The target is the bacterial toxin HigB-2.

Target sequence: MLTFIELHPFATVRDKYLNDDEFAALQLYLTEHPDKGDVIPHSGGCRKLRWAIEGRGKRGGVRVIYFLRLNPGQIVLVTMYAKNVQENIDPKLLRRLKEVFENG

Starting binder sequence: NSEENFKKLKKFMKKLADKVAEEAEKRAEKMKSLKALEKLLTNVMNFPQNAKDVLDDAMENGADEEEIKKAMKKIKKAFEEFMKQ

The predicted pose of the binder on its target:
């Protein structure tokens, strides 16, 4: 069974982008397809999922940043943002965050 | 013209956003706690969202030279607040 961990940056913006049903749909999708997000080069294994919210058209595109923990099977939700706000997050910031999360 | 003014504002925003990212990378290398890194990421994400809000307001108000100057000042202020943290 996969477990979801919401890091603070994700939790603070989630309600801006997703209602409860949309968040449940995202979680279900990642449960079935945990490796579907593109690996972000130089981020230490963080992934970017391009997520289209049903019924919101082209403007409903969000990016979900997450990574996987092997044993015990966790999906760590780092943050999210709309595609029209920014293109990418600095991979070295993500790498450091994941490194500290895993070693702390 | 207002199209050129808008492009100027977007270019200014991009330049400052790049500087925010560069500074955040330097700070992240020194941070040892998850809580500090989470706060840094949140602050980094706030700048482009604030800049987009300022851009949208300028567009609604007609994007003339005075509105663009006001927008640039607001974005610069947000940038300076990030740098002081």
């Amino acid at each position: 069974m996969l477990t979801f961990i919401e890091l603070h940056p994700f939790a603070t913006v989630r309600d801006k982008y997703l209602n409860d049903d949309e968040f449940a749909a995202l979680q279900l999708y990642l449960t079935e397809h945990p490796d579907k997000g593109d690996v972000i080069p130089h981020s230490g294994g963080c992934r970017k999922l391009r997520w289209a919210i049903e019924g919101r058209g082209k403007r409903g595109g969000v990016r979900v940043i997450y990574f996987l923990r092997l044993n015990p099977g966790q999906i760590v939700l780092v943050t999210m943002y709309a595609k029209n706000v920014q293109e990418n997050i600095d991979p070295k910031l993500l790498r450091r965050l994941k490194e500290v999360f895993e070693n702390g | 013209n207002s199209e050129e003014n808008f492009k100027k504002l977007k270019k200014f925003m991009k330049k400052l956003a790049d500087k925010v990212a560069e500074e955040a990378e330097k700070r992240a290398e020194k941070m040892k706690s998850l809580k500090a890194l989470e706060k840094l990421l949140t602050n980094v994400m706030n700048f482009p969202q604030n800049a987009k809000d300022v851009l949208d307001d300028a567009m609604e108000n007609g994007a003339d030279e005075e509105e663009i100057k006001k927008a640039m000042k607001k974005i610069k202020k947000a940038f300076e607040e990030f740098m002081k943290q």

All structures and effects described here come from computation, and none was measured in an experiment.

The first design makes the substitutions L37→T/Q49→D in the binder's second helix. L37 rests against target R96, L97 and V100, while Q49 hydrogen-bonds to target K16 and Y17. Predicted affinity falls sharply, so the starting binder remains the parent, the best design so far. D49 still bonds to both partners, but T37 no longer reaches R96, and binder A28 loses its backbone hydrogen bond to that arginine. A short, polar threonine probably covers this greasy patch poorly, though either substitution could be responsible.

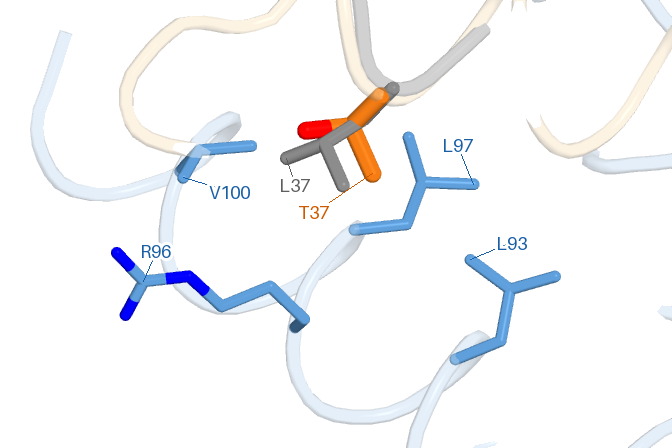
L37→T beside target L93, R96, L97 and V100, with the old side chain in gray, the new one in orange and target residues in blue. These views use one predicted model apiece and draw its polar contacts as dashes; some don't hold up in repeat predictions, and the text doesn't count them.

In T42→S/M72→K, the threonine only grazes target H8, P9 and T12, and the methionine, on the third helix, has no lasting contact. Predicted affinity is essentially unchanged, and the parent stays. S42 is just as peripheral and K72 stays clear of the target, so little was probably at stake.

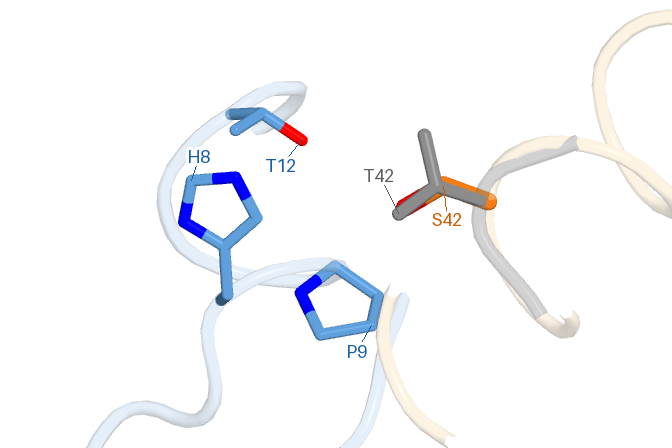
T42→S near target H8, P9 and T12.

Next comes D18→K/E29→R/P48→L. On the first helix, D18 is out of contact and E29 brushes target R96; on the second, P48 lies against target V85 and Q86. The design is predicted to stabilize the complex and becomes the parent. L48 and binder M13 now pack against target E87, while the new basic residues add no firm contacts. Leucine suits a helix better than proline, which may explain the gain, but the charge changes could also contribute.

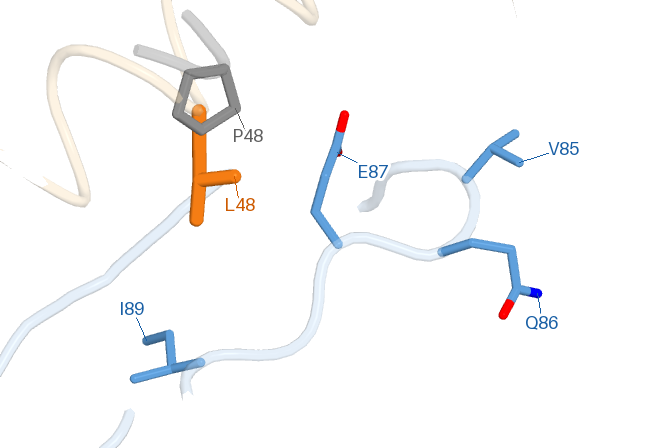
P48→L with target V85, Q86, E87 and I89.

L40→A/L41→I/L48→F alters three leucines of the second helix. L40 touches target L93, L41 sits among target P9, T79, I89 and L97, and L48 meets target E87. The predicted effect is neutral, and the substitutions are dropped. A40 nearly lets go of L93, I41 occupies much the same hydrophobic pocket, and F48 extends to target V85 and N88. Gains and losses may cancel, or these positions may simply tolerate such nonpolar replacements.

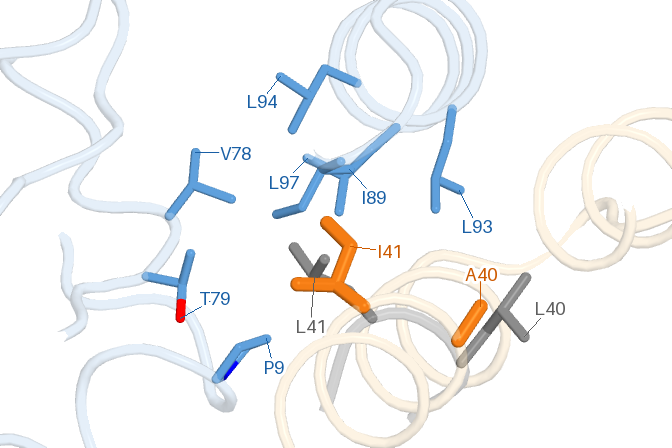
L41→I and L40→A among target P9, T79, I89, L93 and L97.

E38→Q/L41→H/Q49→R changes the pocket leucine along with E38, which packs on target H8 and P9 and bonds to the H8 backbone, and Q49, which contacts target K16 and Y17. The modelled interaction gets much weaker, and the parent is kept. Q38 preserves the backbone bond, and R49 swings over to bond with target T79 and the M80 backbone. H41 lies among target P9, L93, L94 and L97. Burying a polar ring there is a plausible cost, though the relocated arginine may also matter.

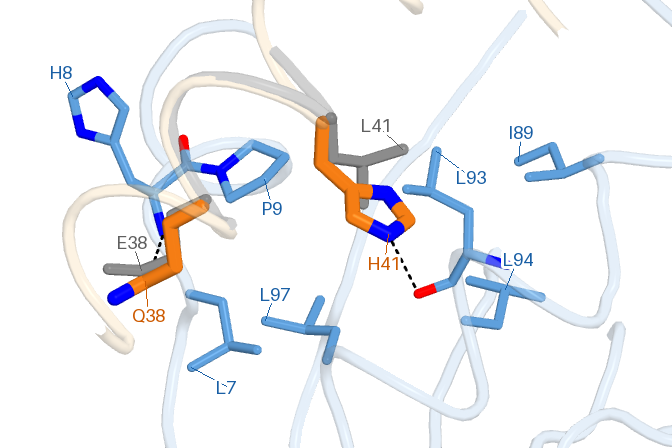
L41→H and E38→Q with target H8, P9, L93, L94 and L97.

The following design, E25→Q/A28→R/L41→F, pairs another pocket substitution with changes to the first helix, where E25 lies against target D90 and K92, and A28 holds target R96 through a backbone hydrogen bond. It is predicted to destabilize the complex greatly and is discarded. Q25 loses touch with the target, and R28 gives up the bond while bringing positive charge next to K92 and R96. F41 reaches target V78 and L94 but leaves L97. Charge repulsion and a poorly fitting ring are both possible causes.

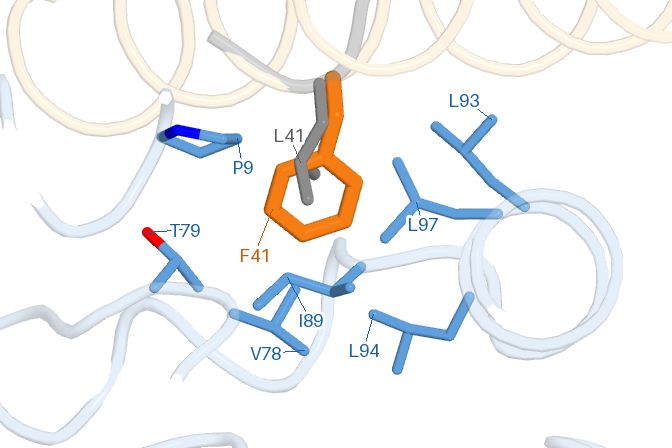
L41→F among target P9, V78, T79, I89, L93, L94 and L97.

E3→K/A21→N/T42→I replaces residues with little hold on the target: E3 makes no contact, A21 skims target D90, and T42 skims target H8, P9 and T12. Predicted affinity rises, making this the new parent. N21 hydrogen-bonds to the backbone of target N88 and D90, I42 packs on H8 and P9, and K3 remains unengaged. An asparagine amide is well suited to pairing with exposed loop backbone and is a likely contributor, although it is not tested alone.

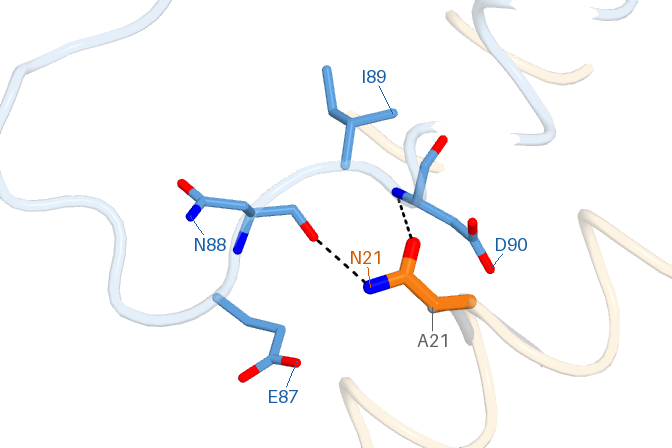
A21→N beside target E87, N88, I89 and D90.

In M31→S/M45→I, the first methionine lies in the loop between helices and makes a backbone hydrogen bond to target R96, while the second packs against target Y81 and I89. The modelled interaction is about as strong as before, so the parent stands. S31 keeps the bond, as befits a main-chain contact. I45 trades Y81 for target T79, apparently an even exchange.

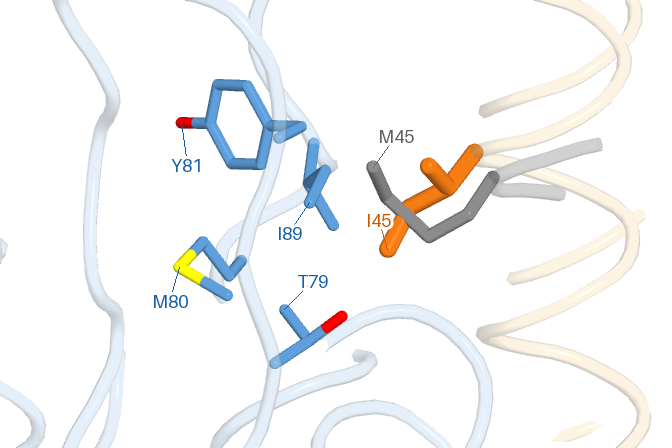
M45→I near target T79, M80, Y81 and I89.

L40→V/K52→E/L55→A acts along the second helix, where L40 touches target L93, K52 lies on target A82, N84 and V85, and L55 meets target Q86. Predicted affinity holds steady, and nothing is carried forward. V40 still reaches L93, E52 keeps N84 and V85, and A55 loses contact. Binder Q49 picks up bonds to A82 and N84, which may offset the losses. A positive charge at position 52 seems unnecessary.

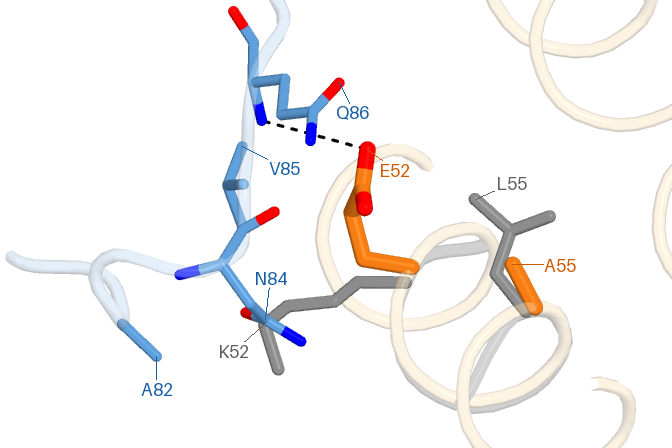
K52→E and L55→A with target A82, N84, V85 and Q86.

K10→M/L41→M/V44→M places methionine in the pocket and at two marginal sites, where K10 grazes target Q86 and V44 grazes target L93. The predicted effect is negligible, leaving the parent in place. M41 fits among target P9, V78, T79, L93 and L97, probably because it is flexible and nonpolar. M44 gains contact with L93 as binder L40 loses it, and M10 makes no steady contact.

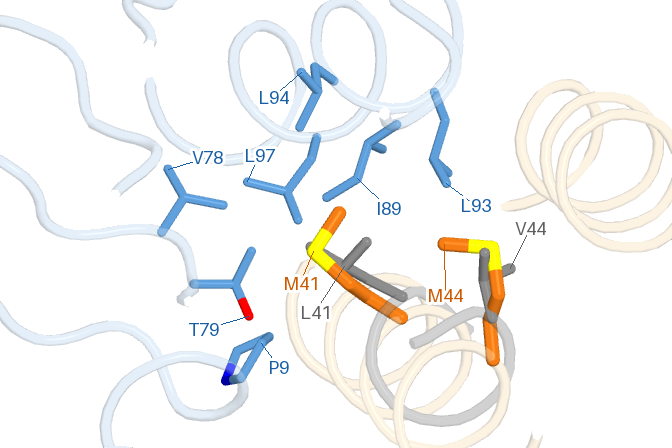
L41→M and V44→M among target P9, V78, T79, L93 and L97.

E38→W/Q49→M replaces two hydrogen-bonding residues, E38 at the backbone of target H8 and Q49 at target Y17. Predicted affinity is lower, and the design is set aside. W38 packs on target H8, P9 and L97, and M49 on target Y81, but both bonds are gone. The added nonpolar contact seems not to make up for a lost bond or for the bulk of tryptophan, though the substitutions cannot be separated here.

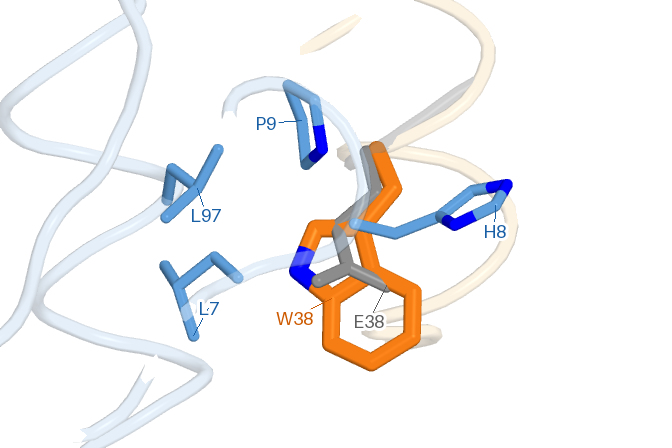
E38→W beside target L7, H8, P9 and L97.

M45→I/K52→Q revisits the methionine on target Y81 and I89 and the lysine on target A82, N84 and V85. The predicted effect is positive, and this design takes over as parent. Q52 adds a hydrogen bond to the backbone of target Q86. I45 packs on target T79 and I89, and binder L41 extends to target L93 and L94. Since M45→I brought no gain alongside M31→S, the glutamine's new bond is the likelier source, alone or together with the isoleucine.

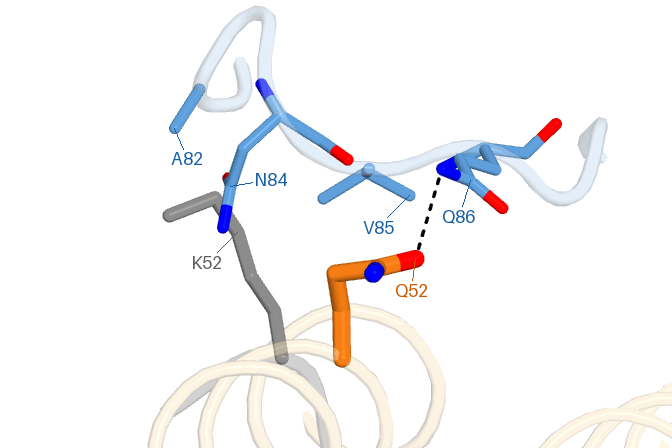
K52→Q with target A82, N84, V85 and Q86.

In K32→E/Q49→V, the loop residue K32 only brushes target R96 and V100, whereas Q49 now bonds to target Y17, N84 and the A82 backbone. Predicted affinity hardly moves, and the parent is retained. E32 stays at the margin, and V49 makes only faint contact with target Y81 and V85. The glutamine's bonds appear dispensable, perhaps because water satisfies these polar groups about as well.

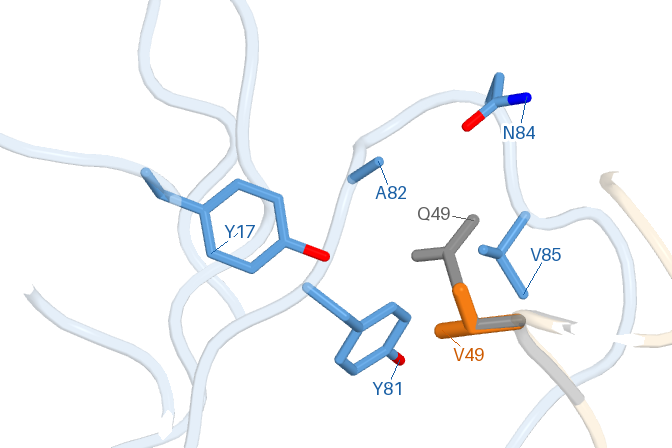
Q49→V near target Y17, Y81, A82, N84 and V85.

K14→E/M31→W/L37→F changes K14, which lies against target E87, M31, whose backbone bonds to target R96, and L37, which covers target R96, L97 and V100. The predicted effect is strongly negative, so the parent stays. E14 puts like charge beside E87. F37 adds contact with target L93, but W31 disengages, and the backbone bonds from positions 28 and 31 to R96 both vanish. The large rings may displace this end of the binder, with repulsion adding to the cost.

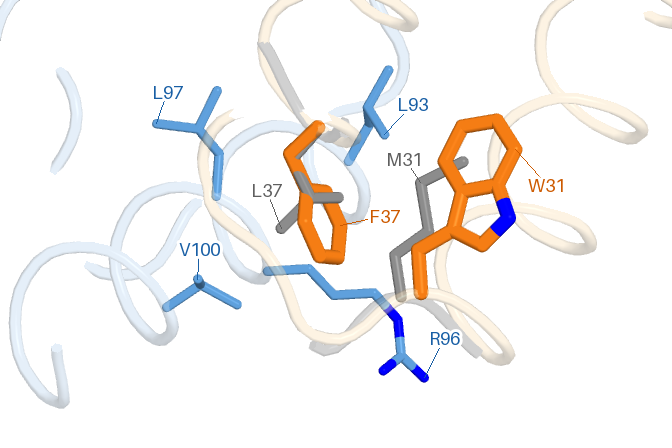
L37→F and M31→W with target L93, R96, L97 and V100.

A17→D/A28→V/L40→K alters nonpolar residues that touch target E87, R96 and L93, respectively. The modelled interaction gets weaker, and the design is not kept. V28 preserves the backbone bond to R96 and gains L93, but D17 sets another carboxylate next to E87, and K40 leaves the target. Because alanine and valine were tolerated at position 40, the new charges are more likely culprits than the loss of leucine itself.

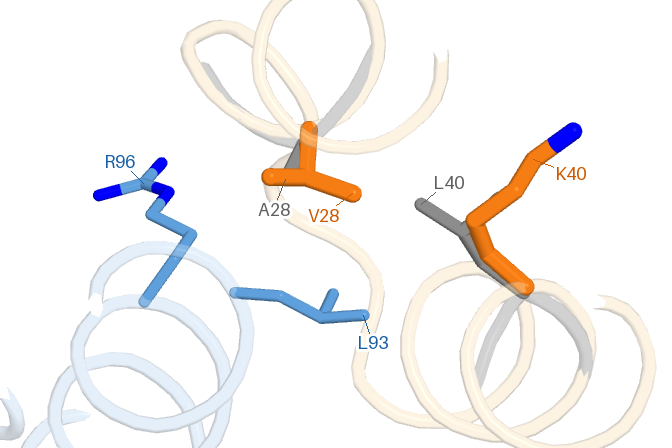
A28→V and L40→K beside target L93 and R96.

In I42→N/I45→M/Q49→T, I42 starts against target P9, I45 against target T79 and I89, and Q49 bonded to target Y17, A82 and N84. Predicted affinity stays level, and the parent is unchanged. N42 and T49 touch the target only lightly, while M45 returns to target Y81 and I89. This suggests that the earlier gains owed more to N21 and Q52 than to the isoleucines introduced with them.

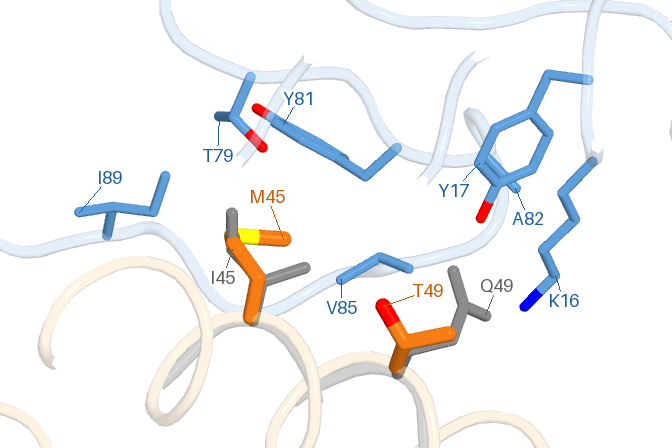
Q49→T and I45→M near target K16, Y17, T79, Y81, V85 and I89.

S33→M/L41→W replaces a loop serine that skims target V100 and the leucine enclosed by target P9, T79, I89, L93, L94 and L97. Predicted affinity is far lower, and the parent is kept. M33 remains marginal. W41 keeps the leucine's neighbors, adds target Y81 and bonds to T79, yet binder N21 loses its bond to the backbone of target D90. The ring probably wedges the partners out of their preferred fit, showing that extra contact need not help.

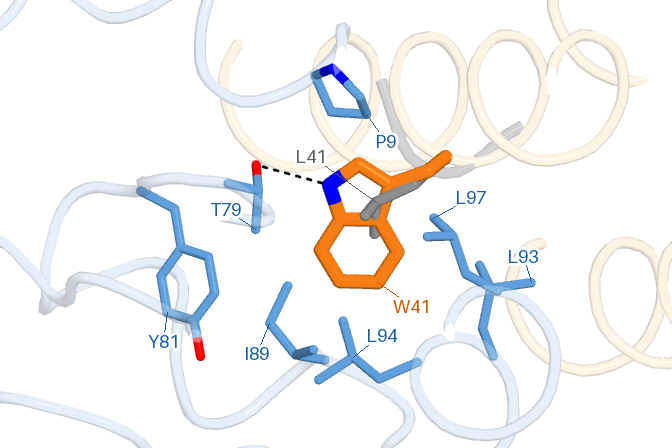
L41→W among target P9, T79, Y81, I89, L93, L94 and L97.

The best design overall carries E3→K/D18→K/A21→N/E29→R/T42→I/M45→I/P48→L/K52→Q. Its interface is modelled with confidence, and its predicted affinity is much higher than that of the starting binder.

Final binder sequence: NSKENFKKLKKFMKKLAKKVNEEAEKRARKMKSLKALEKLLINVINFLQNAQDVLDDAMENGADEEEIKKAMKKIKKAFEEFMKQ

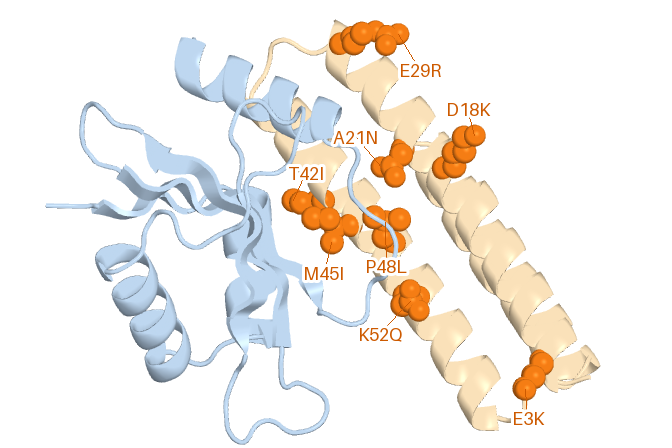
The final complex, with the target in pale blue, the binder in pale orange and side chains that differ from the start as orange spheres.

For HigB-2, the predictions favor a nonpolar helix face, formed by binder positions 34, 37, 41 and 45, against target P9, T79, I89 and the helix bearing L93, L97 and V100. Position 41 suits leucine, isoleucine or methionine, whereas every design with a ring there fares much worse. Leucine is the best-supported choice at 37, isoleucine or methionine serves at 45, and leucine or phenylalanine at 48.

Around this core, the predictions favor hydrogen bonds to the target's backbone, from N21 to N88 and D90, from Q52 to Q86 and from E38 to H8. Positions 28 and 31 are best left free of arginine and tryptophan, respectively, so that their main chain can meet target R96. Position 42 is permissive, 40 accepts smaller nonpolar residues, and 49 accepts valine or threonine. Acidic residues at 14 or 17, facing target E87, and lysine at 40 appear only in designs with lower predicted affinity, so they are best avoided, although none is tested alone.